# Reading substitutions in a minibinder against a Clostridiaceae thermal regulator

The target, a lineage-specific thermal regulator protein from Clostridiaceae, or possibly one domain of it: MDIEIFKGSIDVLILGILNSRTSYGYEISKLIKEQSNDTYEIGEGTLYASLKRLENKELITSFWQFKDDRNRKYYNITDLGKEYLQEKVSGIRNLNNLLDKLTGGKI

The starting 89-residue minibinder: VNANTLRRIFLLYLRYLDRVISAAAEALLAAYRARRQQRRQQQQQGQQQQEEEEEDDEDFLMAELDKIVDKAENEAPEILIKVLKIILQ

Folding the sequences together gives this model.
């Protein structure tokens, strides 16, 4: 069993949101909570640490935009970030399919 | 194990990981901000050296964040593996 597929799980959630839209920290947190049906609310420290790490690894980029009298830092996924996201999602999907076959999918 | 059980285990893992990372990162950020504010209050001690010290502080912050996340992600899967072994037997 390769537990490596669970590493970077928080990063995958953030990248999944950014794959759909350019976004900023509060919106990312809100979308994670909403799309988990309120079962998970990412911590502010965790979000900060993950965004800094993702940017340092060049999986995302950031820029400032002034809007609605606020200067907000927006994030975009990069092509490298999309490749990483696809790899992780495929691994999780393959594990889920295997477990379905072994545990209770009707054959 | 069915898909619902796997989702519940993943959510427990995610919440545990988040709890550990958030607590440590918030403490680190508070210490980092306090150090920056103290240095700004002593700003008459050379602008060039202050800029180099701020760059070193950012590198330190990134190195410590990497350690926090790496430690949590290395330790949390051991707990997850134990739970999975019990459920999947």
């Amino acid at each position: 069993m390769d537990i490596e597929i669970f590493k970077g799980s928080i990063d995958v959630l953030i990248l999944g949101i950014l794959n759909s839209r350019t976004s900023y920290g509060y919106e990312i947190s809100k979308l994670i909570k909403e799309q988990s049906n309120d079962t998970y609310e990412i911590g502010e420290g965790t979000l900060y640490a993950s965004l800094k790490r993702l940017e340092n690894k060049e999986l995302i980029t950031s820029f400032w935009q002034f809007k609605d009298d606020r200067n907000r830092k927006y994030y975009n996924i990069t092509d490298l970030g999309k490749e990483y996201l696809q790899e992780k999602v495929s691994g999780i999907r393959n594990l889920n399919n295997l477990l379905d076959k072994l545990t209770g999918g009707k054959i | 194990v069915n898909a619902n059980t796997l989702r519940r285990i993943f959510l427990l893992y995610l919440r545990y990981l988040d709890r550990v990372i958030s607590a440590a990162a918030e403490a680190l950020l508070a210490a980092y901000r306090a150090r920056r504010q103290q240095r700004r209050q002593q700003q008459q001690q050379g602008q060039q050296q202050q800029e180099e010290e701020e760059e070193d502080d950012e590198d330190f912050l990134m190195a410590e964040l990497d350690k926090i996340v790496d430690k949590a992600e290395n330790e949390a899967p051991e707990i997850l593996i134990k739970v999975l072994k019990i459920i999947l037997q």

The site spans the target's N-terminal residues, its D38–G43 loop, the helical stretch from E44 to N56, and residues near its C-terminus. The binder meets it with two helices. Every structure and every verdict on binding here comes from computation, and none from experiment. Each variant alters the current lead, initially the starting binder, and is compared with it.

## S22N

On the binder's first helix, S22 hydrogen-bonds to target G45 and T46. What does a longer polar side chain do here?

Prediction: The substitution is predicted to boost binding, and this variant becomes the current lead. N22 bonds to the backbone of target E44, G45 and T46 and rests against G43. Its amide probably reaches more of the exposed backbone at the start of that helix.

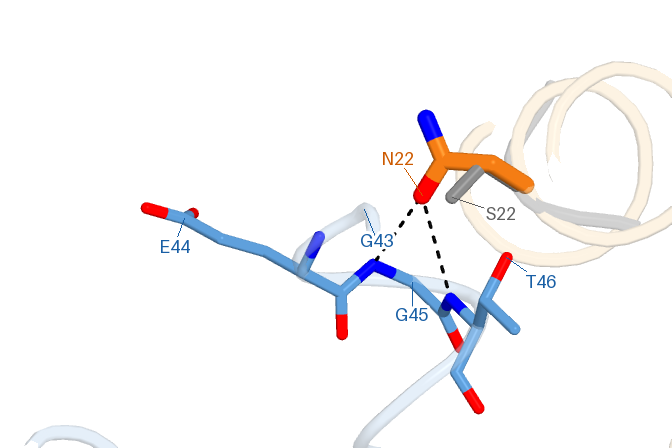
S22N beside target G43, E44, G45 and T46, with the old side chain gray, the new one orange and target residues blue. Each close-up shows one of several predicted models, with close polar atoms joined by dashes; a bond that most other predictions lack is treated as absent in the text.

## R15K

R15, on the first helix, only grazes target T39 and Y40 in this comparison. How does another positive residue fare?

Prediction: Lysine is predicted to be tolerated, leaving the lead unchanged. K15 bonds to the target's T39 backbone and touches Y40, suggesting that arginine's particular tip is dispensable.

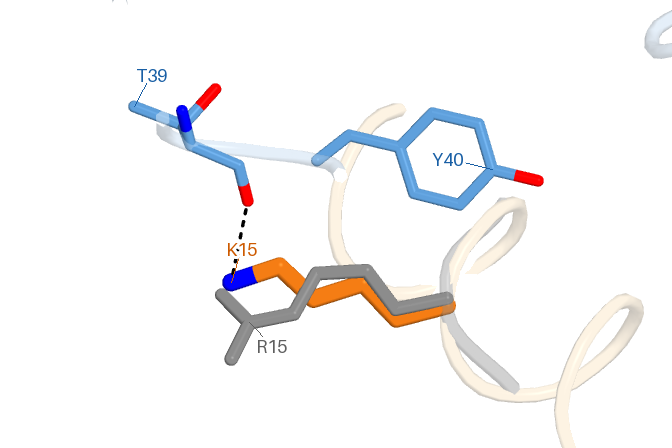
R15K with target T39 and Y40.

## I21L

First-helix I21 sits against target T46. What happens when its isomer takes over?

Prediction: Leucine is predicted to be severely damaging and is dropped. The complex cannot be modelled with confidence, so its new contacts are unknown. Branching close to the backbone may matter for the fit, but that is conjecture.

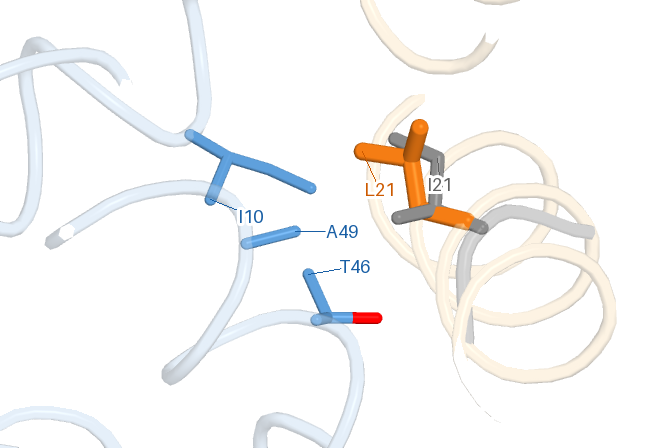
I21L near target I10, T46 and A49.

## D66E

On the second helix, D66 forms a salt bridge and a backbone hydrogen bond with target R53. What follows from lengthening the acid?

Prediction: Predicted binding diminishes, so D66 stays. E66 touches target R53 and hydrogen-bonds to N56, but the salt bridge is gone. The extra carbon probably carries the charge out of position.

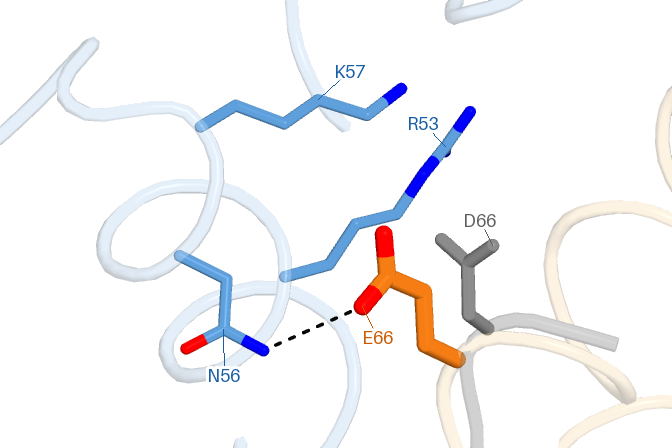
D66E among target R53, N56 and K57.

## V69D

V69, on the second helix, leans against target R53. How does a negative charge compare?

Prediction: No clear change in binding is predicted, and the lead stands. D69 gains a salt bridge to target R53 while binder D70 loses its own, so one pairing may simply replace another.

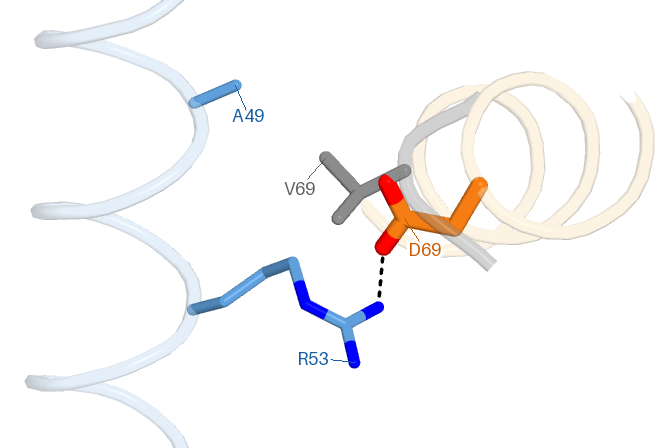
V69D with target A49 and R53.

## L11I + M62T

First-helix L11 contacts target T39, and second-helix M62 contacts target N56. What comes of placing beta-branched residues at both?

Prediction: The pair is predicted to be advantageous, and both substitutions enter the lead. I11 still meets target T39, while T62 only brushes K52 and N56. These contacts do not explain the gain, and neither substitution can be credited alone.

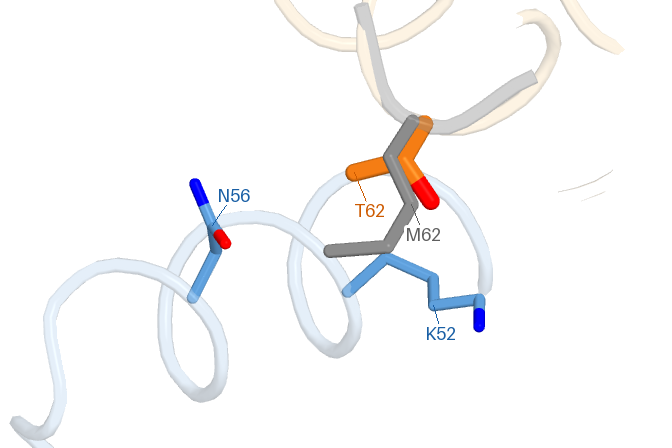
M62T beside target K52 and N56.

## L29Y + L84R

L29, on the first helix, lies against target Y48; L84, on the second, skims target M1 and F6. How do a ring and a positive charge perform in their places?

Prediction: Together they are predicted to diminish binding, and neither is kept. Y29 still meets target Y48, while R84 finds no lasting partner. Arginine may suit the nonpolar patch poorly, though either substitution could be responsible.

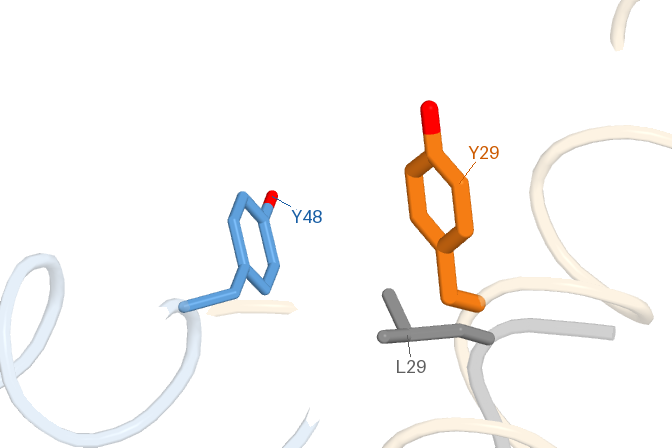
L29Y next to target Y48.

## V69I

The lead still has V69 against target R53. What does one more nonpolar carbon do?

Prediction: Isoleucine is predicted to boost binding and joins the lead. I69 touches target A49 as well as R53. It plausibly fills space that neither valine nor aspartate reaches.

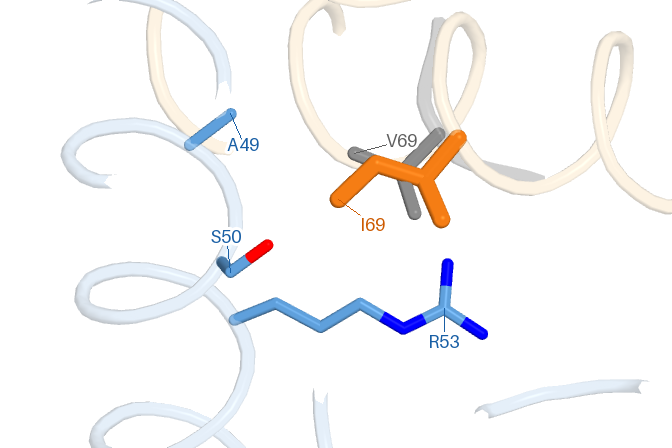
V69I among target A49, S50 and R53.

## E26T

First-helix E26 contacts target G45 and bonds to its backbone, but lies near the like charge of target E44. Does a short, neutral residue change the balance?

Prediction: The swap is predicted to be tolerated, and E26 remains. T26 hardly reaches target G45, so any relief from repulsion may be offset by lost contact.

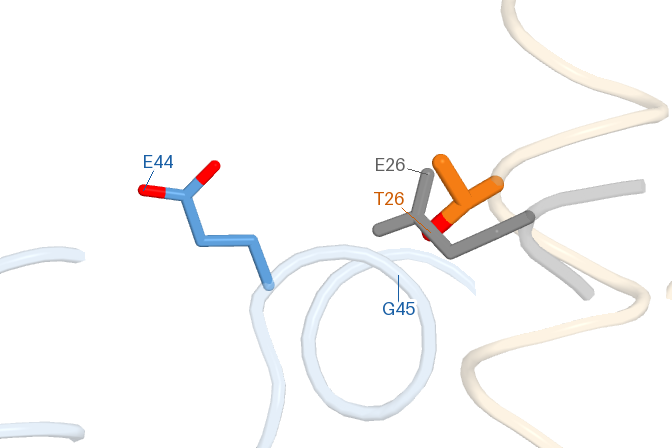
E26T beside target E44 and G45.

## P77G

P77 sits within the second helix, against target I3. What happens without its ring?

Prediction: Glycine is predicted to be advantageous and is carried forward. G77 makes only faint contact with target I3, but binder I81 now meets target I3 and F6, while binder F10, L14 and L80 give up some contact. Removing proline's constraint may let the helix settle differently.

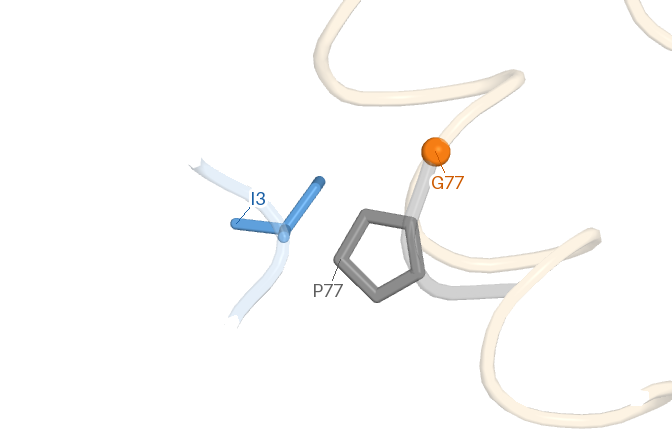
P77G near target I3.

## Y13F

First-helix Y13 rests on target F6 and hydrogen-bonds to its backbone. How much does the hydroxyl matter?

Prediction: Binding is predicted to stay about level, and the lead keeps Y13. F13 loses the bond but retains contact with target F6, suggesting that the ring does most of the work.

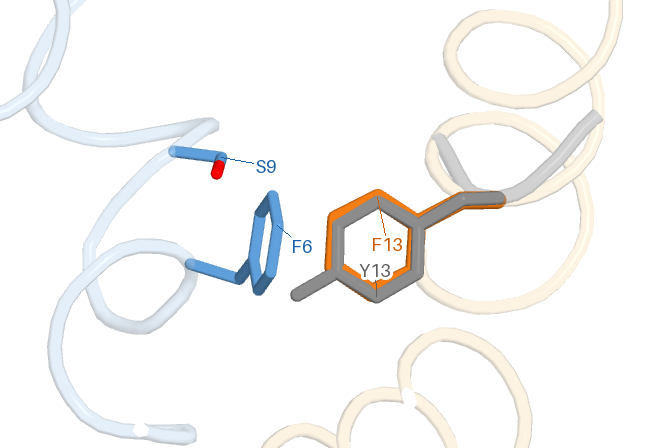
Y13F with target F6 and S9.

## L61E + L80Y

On the second helix, L61 lightly brushes target Y48, and L80 contacts target F6. What do an acid and a larger aromatic residue bring?

Prediction: This pair is predicted to diminish binding sharply and is discarded. E61 has no stable target contact. Y80 touches target F6, but binder Y13 no longer rests against it. Crowding around F6 is possible, although this variant cannot separate the two substitutions.

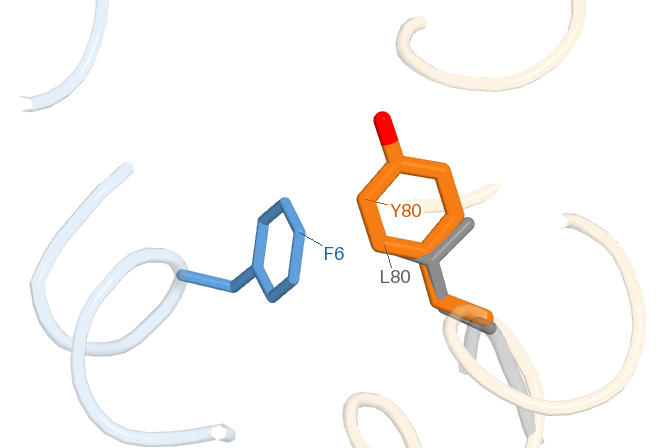
L80Y beside target F6.

## R15Q + L61E

In the current lead, R15 touches target T39 and bonds to its backbone, while L61 skims target Y48. How does glutamine at 15 combine with glutamate at 61?

Prediction: The combination is predicted to be damaging, so the lead holds. Q15 keeps the backbone bond, E61 again lacks a consistent partner, and binder L65 loses contact with target Y48. The acid may disturb the nonpolar surroundings of that ring.

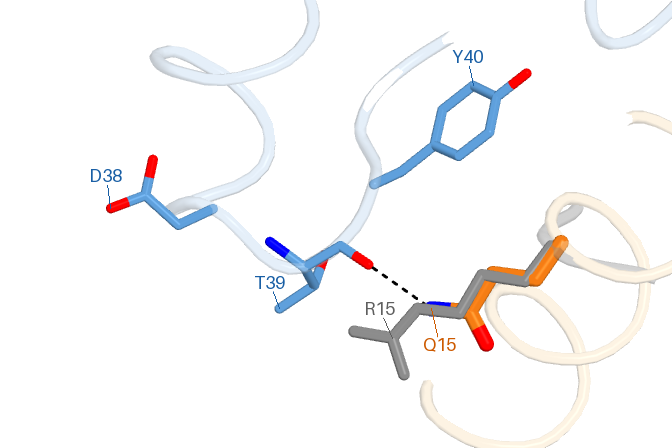
R15Q near target D38, T39 and Y40.

## R15Q

R15 again starts out touching target T39 and bonded to its backbone. What does glutamine do by itself?

Prediction: Alone, it is predicted to be tolerated, though it is not adopted. Q15 preserves the bond, so a positive charge seems unnecessary. This points to L61E as the likely liability in the preceding pair.

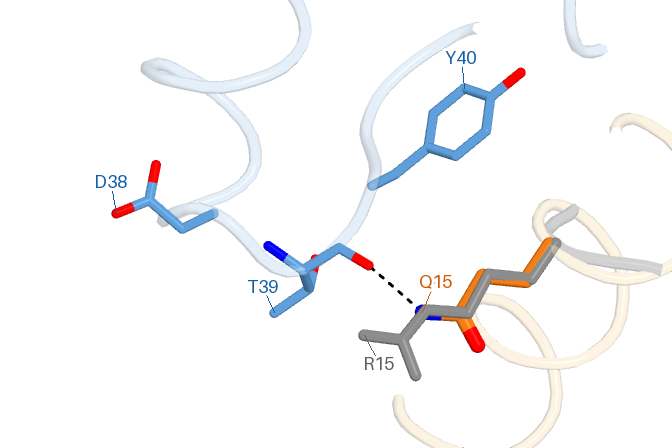
R15Q as a single substitution, with target D38, T39 and Y40.

## E26M

E26 still bonds to the target's G45 backbone, close to the negative E44. How does a long nonpolar residue compare?

Prediction: Methionine is predicted to be neutral, and the lead is unchanged. M26 lies against target E44 and G45, without the hydrogen bond or the repulsion. As with threonine, gains and losses may cancel.

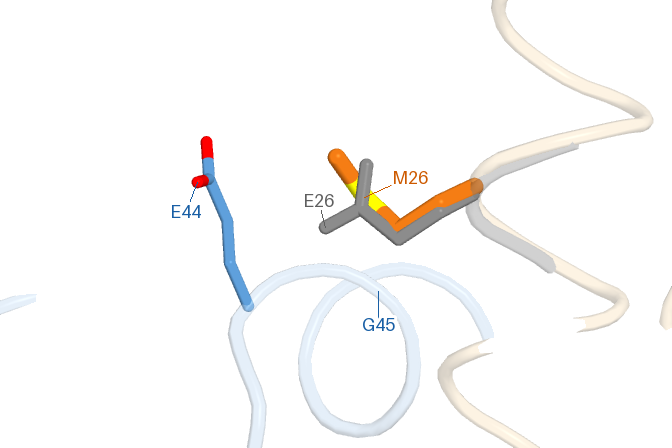
E26M against target E44 and G45.

## A24E

First-helix A24 makes no persistent contact with the target. Does adding a charge here matter?

Prediction: The substitution is predicted to be tolerated, and A24 stays. E24 also finds no regular partner, which probably explains the indifference.

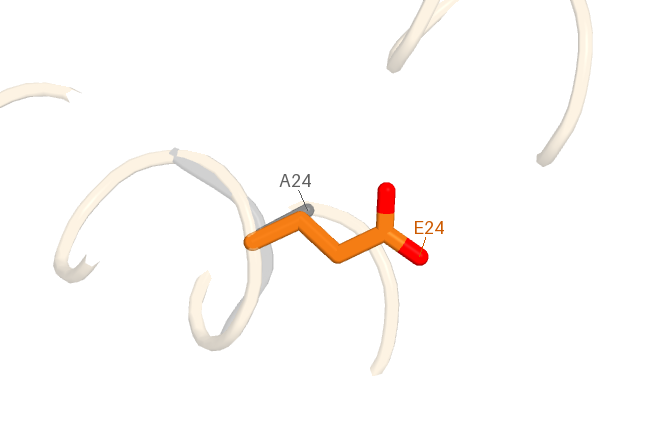
A24E, with no target residue close enough to be drawn.

## What this target wants from a binder

The best design carries L11I + S22N + M62T + V69I + P77G: VNANTLRRIFILYLRYLDRVINAAAEALLAAYRARRQQRRQQQQQGQQQQEEEEEDDEDFLTAELDKIIDKAENEAGEILIKVLKIILQ

It is predicted to bind far better than the starting design, and its interface is modelled with confidence.

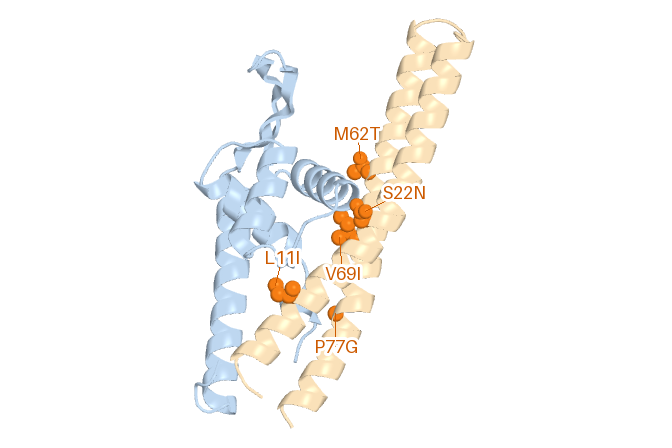
The whole final complex, with the target pale blue, the binder pale orange and side chains that differ from the start as orange spheres.

The predictions favor hydrogen-bonding side chains where the target's loop turns into a helix. Binder N22 engages the target's E44–T46 backbone, and binder D18, never varied, bonds to target Y40, G43 and T46. Beside them, isoleucine is strongly preferred to leucine at binder position 21.

Around target R53, the predictions favor a short acid at binder position 66, alongside D70, and isoleucine at 69 to reach target A49. Nonpolar contact covers target Y48 through binder L29 and L65, and the target's M1, I3 and F6 patch through the ring at binder position 13 and L80, I81 and L84. Glycine is preferred to proline at 77, while I11 and T62 are supported only as a pair.

Binder positions 15, 24 and 26 accept the alternatives tried. The predictions argue against leucine at 21, glutamate at 66 and probably glutamate at 61. L29Y, L84R and L80Y also warrant caution, although each appears only in an unfavorable pair.